Student: Here are the two sequences.

The target, CRISPR type III-B/RAMP module-associated protein Cmr5 from Bacteroidota, possibly one domain of it: MVTEEEKEEISKKVSFDFEKLKGFISENEDFVKKDASAGIFSLGVLVHLVFSMQQANLGSTPFEKKLKGLHIASRDVERIYTEAVEKINQYSYQNTYKDLREFIADKLSTHKKEIEKMSNQEISFNFVCGLELGRKFKS

The starting nanobody, numbered sequentially along its chain: QVQLQESGGGLVQAGGSLRLSCAASGNISSIKGMGWYRQAPGKEREFVAGIGRRFTVYADSVKGRFTISRDNAKNTVYLQMNSLKPEDTAVYYCAALIVGDKNDYWGQGTQVTVSS

The two are predicted to dock like this:
């Protein structure tokens, strides 16, 4: 039986504050100044939230194990997004992250050609920074 | 074009410390961030730490033990590694983030070996 204190703890771990993310992007325009880079950084944040959601609900992070050590390229970006959304839907968190999902989808679709021209290092750095900084954007 | 040269690796006992350096040369004004990755034998290369103009970021496995810093006058990034563990054994690679450049820029790597 999940107590009210346990429910509140879970809610904090899987929470997200889109205004905090937008503030970070604004403060770091030289790093994420291209809308493509902001999209990829935000995808890293979304994946972090999937890890948090899995840890809170399963006690483990199987998506993290699948992605461990991944040095992603432009061709991986769309696949990672699709898989992250599938996990969110599987655990019924689709409304919780709606604004973030739509922001990422817009950036990835609108800037697809720019993303295809980005180096693996630029893609991976933006993604990993979003992943590792994701806890900063919780409510 | 950017060139990266790592140094500072070596053999150290568990609990010890090492300081890695990555000196950048060439078109260094285009570098928007730098990072450290590591690769243990038979494993994928993994992120360790990154530094941009206004932030630092660390993998969970090294938080509190490793510190990334930058000396802009020397165009050098450092990784101070404290409280080293055998699982930190790897080749450590420096990487440079250059916005709008399609090439990957890695150093040659420096071996860190932590004995128990």

Where does it sit?

Tutor: On a mostly helical surface, where the target's F24, F31, F125, V128, C129 and L133 form a hydrophobic patch, bordered by polar residues such as Q121, E122, E132 and R135. The nanobody meets it with CDR2, CDR3 and part of its framework. All structures and changes in binding here are computed predictions, with no laboratory measurement behind them.

Student: Each mutant is compared with the parent, the best design so far. What does G33->A do in CDR1?

Tutor: Predicted affinity rises. Glycine has no steady target contact, whereas alanine packs against the target's F125. Its methyl group probably fills a small hydrophobic gap, outweighing the lost contacts of binder F55 with target C129 and binder W106 with target Q121. This mutant becomes the parent.

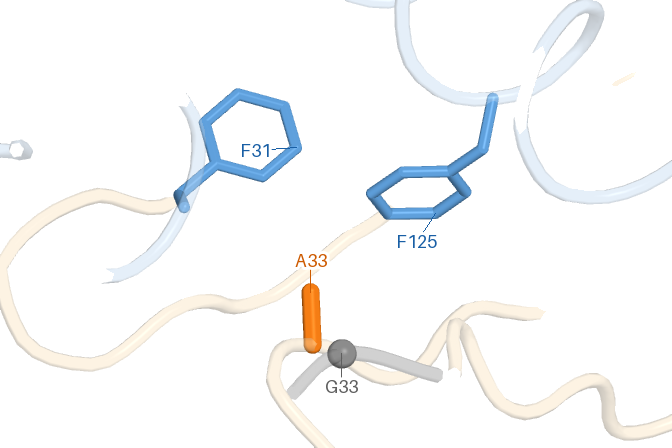
G33->A beside target F31 and F125, with the old side chain gray, the new one orange and target residues blue. In every panel, a dashed line is a polar contact in that particular model; some don't hold up in repeat predictions, and the text doesn't count them.

Student: What about F55->N in CDR2?

Tutor: Predicted affinity falls sharply. Phenylalanine lies against the target's F24 and F31. Asparagine keeps F31 and hydrogen-bonds to target N28, but loses F24, while binder L97 also loses F31. A polar bond seems a poor exchange for aromatic packing.

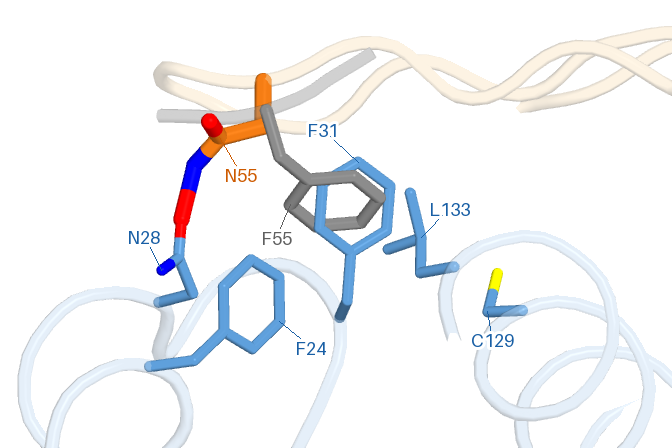
F55->N with target F24, N28, F31, C129 and L133.

Student: And F55->Y?

Tutor: This too is expected to reduce affinity greatly. Tyrosine touches the target's F31 but not F24. It adds only a hydroxyl, so I infer that this hydrophobic spot accommodates a polar tip badly.

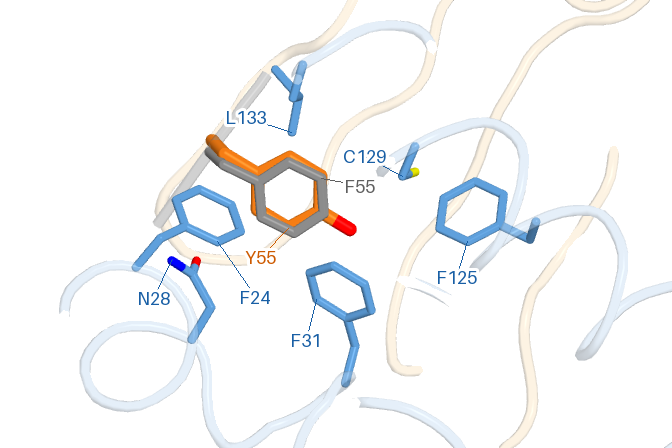
F55->Y with target F24, N28, F31, F125, C129 and L133.

Student: How does Y58->S fare, also in CDR2?

Tutor: Predicted affinity is about the same, so the parent stays. Either side chain only grazes the target's E132, which suggests the ring contributes little to the interface.

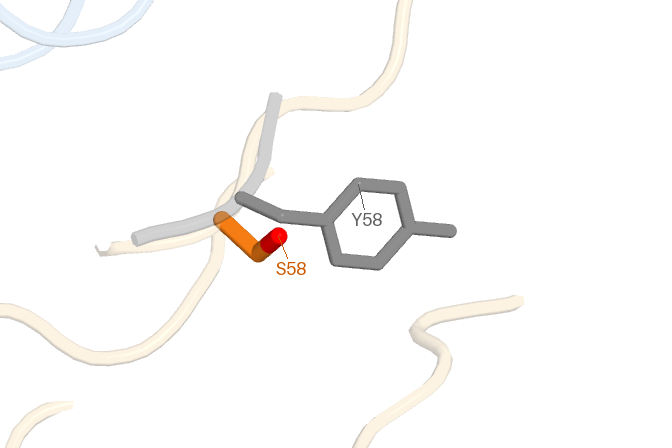
Y58->S, with no target residue near enough to draw.

Student: What happens with Y105->D in CDR3?

Tutor: Predicted affinity falls. Both residues hydrogen-bond to the target's Q121 through their backbone, so the contacts don't explain the loss. A negative charge may be unwelcome in the neighborhood of target E122, but that is conjecture.

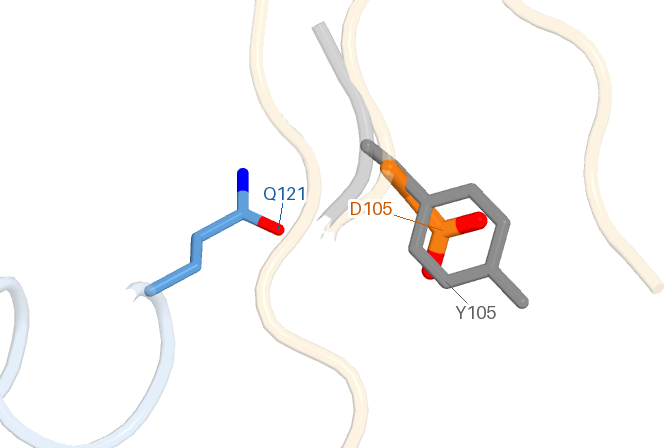
Y105->D with target Q121.

Student: And N103->G in the same loop?

Tutor: It leaves predicted affinity essentially unchanged. Asparagine merely brushes the target's S119 and Q121, and glycine brushes only Q121. Binder V99 gains a contact with target K33, without evident benefit, and we keep the parent.

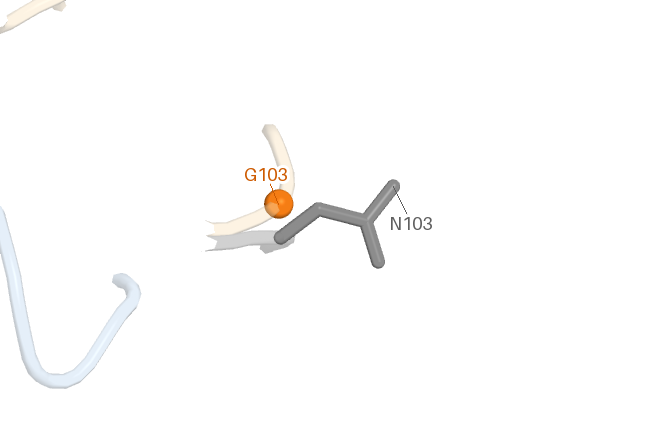
N103->G, with no target residue close enough to show.

Student: What does A33->M do?

Tutor: The substitution is expected to reduce affinity. Methionine reaches the target's F31 and C129 but gives up alanine's contact with F125. Binder Y37 and F55 pick up contacts too, yet more contact need not mean a better fit. The longer side chain may force its neighbors to shift.

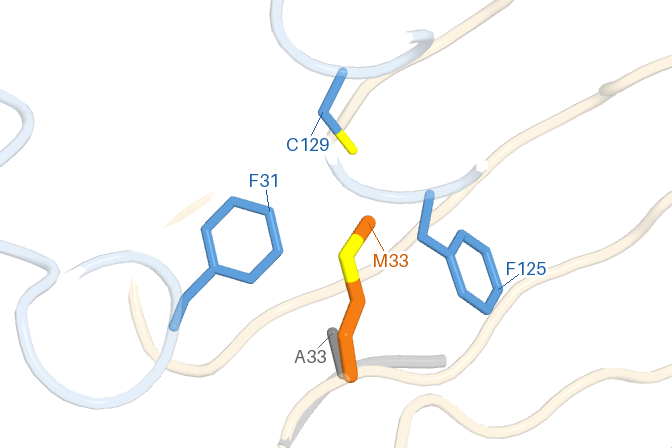
A33->M with target F31, F125 and C129.

Student: How about D101->V in CDR3?

Tutor: Predicted affinity holds about level, and the parent remains. Aspartate's backbone hydrogen bond to the target's S119 goes, and valine only skims M118, S119 and E122. Binder F47 gains target F125 while binder R53 stops packing against target D30, so the changes may offset one another.

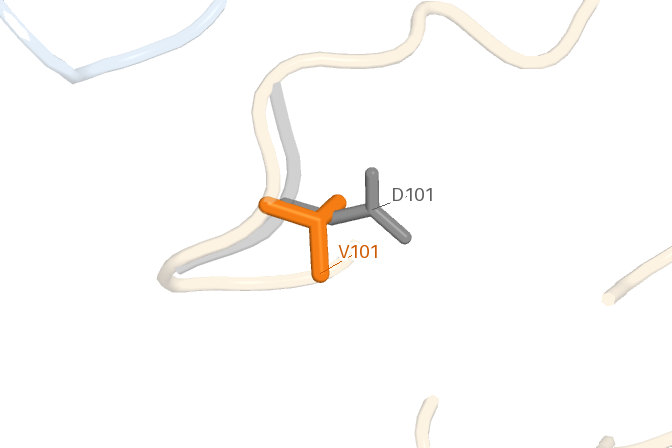
D101->V, with no target residue within drawing range.

Student: And A33->W?

Tutor: Predicted affinity falls steeply. Tryptophan packs on the target's F125, as alanine does, but binder R53 loses its packing with target D30, and binder L97 with target F31. Together with methionine, this suggests a space that suits a methyl group and is crowded by bulkier ones.

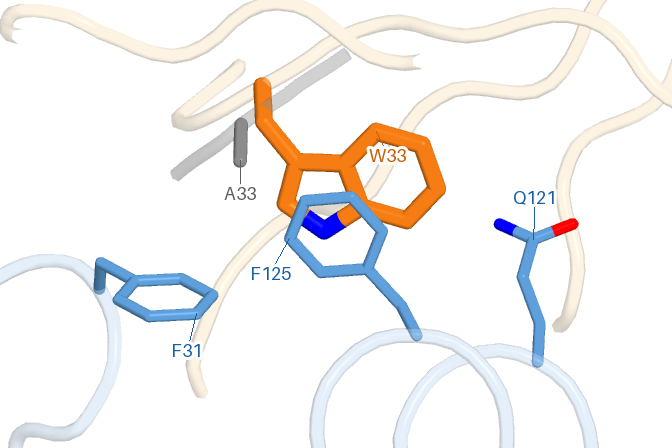
A33->W with target F31, Q121 and F125.

Student: What follows from V57->N in CDR2?

Tutor: A large fall in predicted affinity. Valine rests against the target's E132 and L133. The mutant cannot be placed on the target with confidence, so its contacts are unknown. Plausibly, a polar amide suits the surface of L133 poorly.

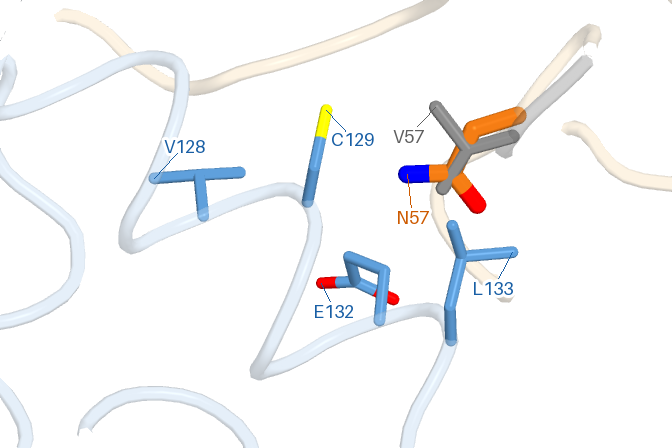
V57->N with target V128, C129, E132 and L133.

Student: What about F55->P?

Tutor: It is expected to reduce affinity severely. Proline retains the target's F31 but loses F24, and binder L97 loses F31 as well. Its small ring probably cannot span both aromatics, and its rigid backbone may distort CDR2.

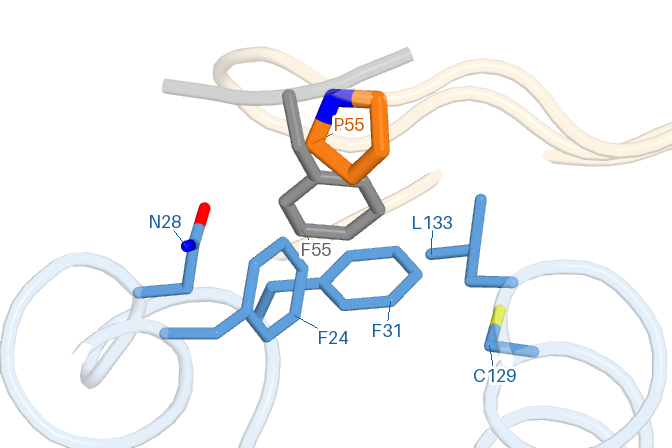
F55->P with target F24, N28, F31, C129 and L133.

Student: And V57->D?

Tutor: Predicted affinity falls a long way. As with asparagine, no reliable binding position emerges. Valine's packing would give way to a carboxylate beside the target's hydrophobic L133 and acidic E132. Since neutral asparagine also fares badly, lost hydrophobic character is a likelier common cause than charge repulsion.

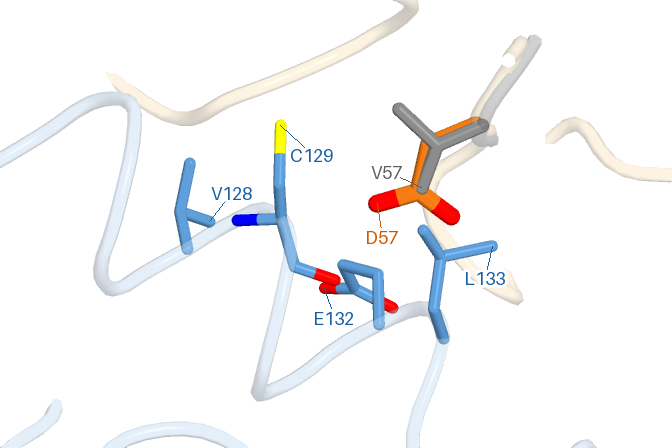
V57->D laid onto the parent's pose, with target V128, C129, E132 and L133.

Student: What does L97->I do in CDR3?

Tutor: It is expected to enhance affinity. Leucine contacts the target's F31, E122 and F125; isoleucine keeps the latter two and trades F31 for Q121. Meanwhile binder A33 gains target F31, binder F47 gains target F125, and binder V57 gains target C129. Branching nearer the backbone seems to let the surrounding residues settle more snugly. This mutant, carrying A33 and I97, becomes the parent.

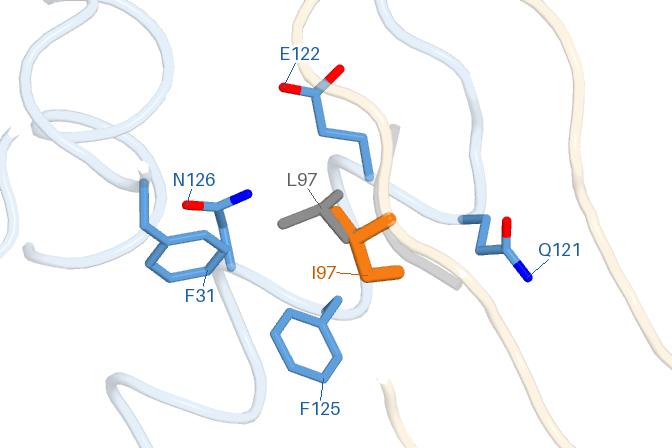
L97->I with target F31, Q121, E122, F125 and N126.

Student: How does F55->W fare on that parent?

Tutor: Predicted affinity falls. Tryptophan spreads across the target's N28, F31, F125 and C129, but misses F24. Its broad packing may explain why the penalty is milder than for asparagine, tyrosine or proline. All four lose F24, which points to that contact as important.

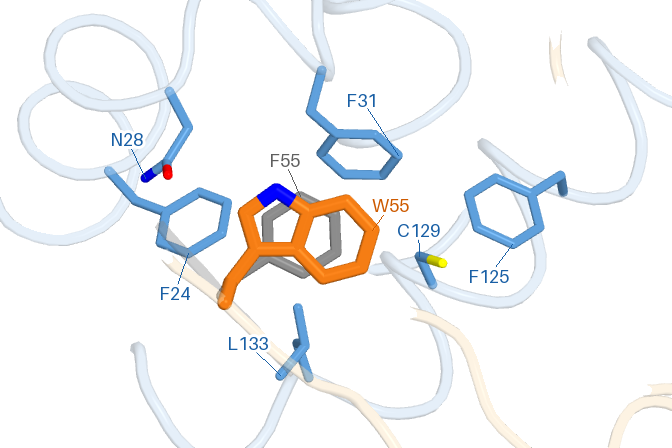
F55->W with target F24, N28, F31, F125, C129 and L133.

Student: And I97->Y?

Tutor: Here predicted affinity falls heavily. Tyrosine keeps the target's E122 and F125, packs on F31 and N126, and hydrogen-bonds to N126 and the backbone of F31. However, it loses Q121, and the backbone-to-backbone hydrogen bond between binder D101 and target S119 disappears. The large ring may push CDR3 out of place.

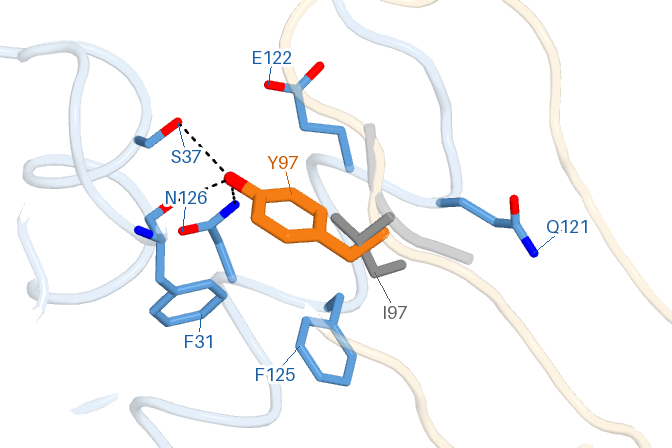
I97->Y with target F31, S37, Q121, E122, F125 and N126.

Student: Which design is best overall?

Tutor: The one combining G33->A and L97->I. Its predicted affinity is far above that of the start, and its interface is modelled with confidence.

Its sequence is: QVQLQESGGGLVQAGGSLRLSCAASGNISSIKAMGWYRQAPGKEREFVAGIGRRFTVYADSVKGRFTISRDNAKNTVYLQMNSLKPEDTAVYYCAAIIVGDKNDYWGQGTQVTVSS

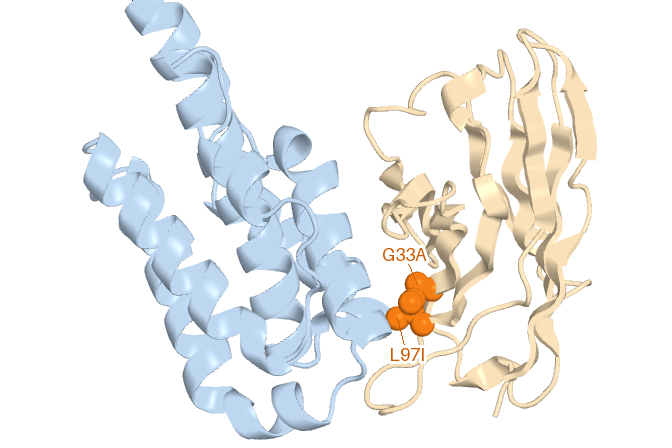
The final complex, with the target pale blue, the binder pale orange and the side chains that differ from the start as orange spheres.

Student: So what does this target want from a binder?

Tutor: The predictions favor closely fitted hydrophobic side chains over its central patch. On the binder, that means alanine at 33 against target F31 and F125, phenylalanine at 55 bridging target F24 and F31, valine at 57 against target C129, E132 and L133, and isoleucine at 97 against target Q121, E122 and F125.

Around these, binder F47 adds packing, binder D60 forms a salt bridge with target R135, and CDR3 makes backbone hydrogen bonds to target S119, Q121 and E122. Binder positions 58, 101 and 103 tolerate the substitutions tried, while 105 prefers tyrosine to aspartate.

The predictions argue against bulky residues at 33, tyrosine at 97, polar residues at 57, and replacements at 55 that give up target F24, even when they bring new contacts or hydrogen bonds.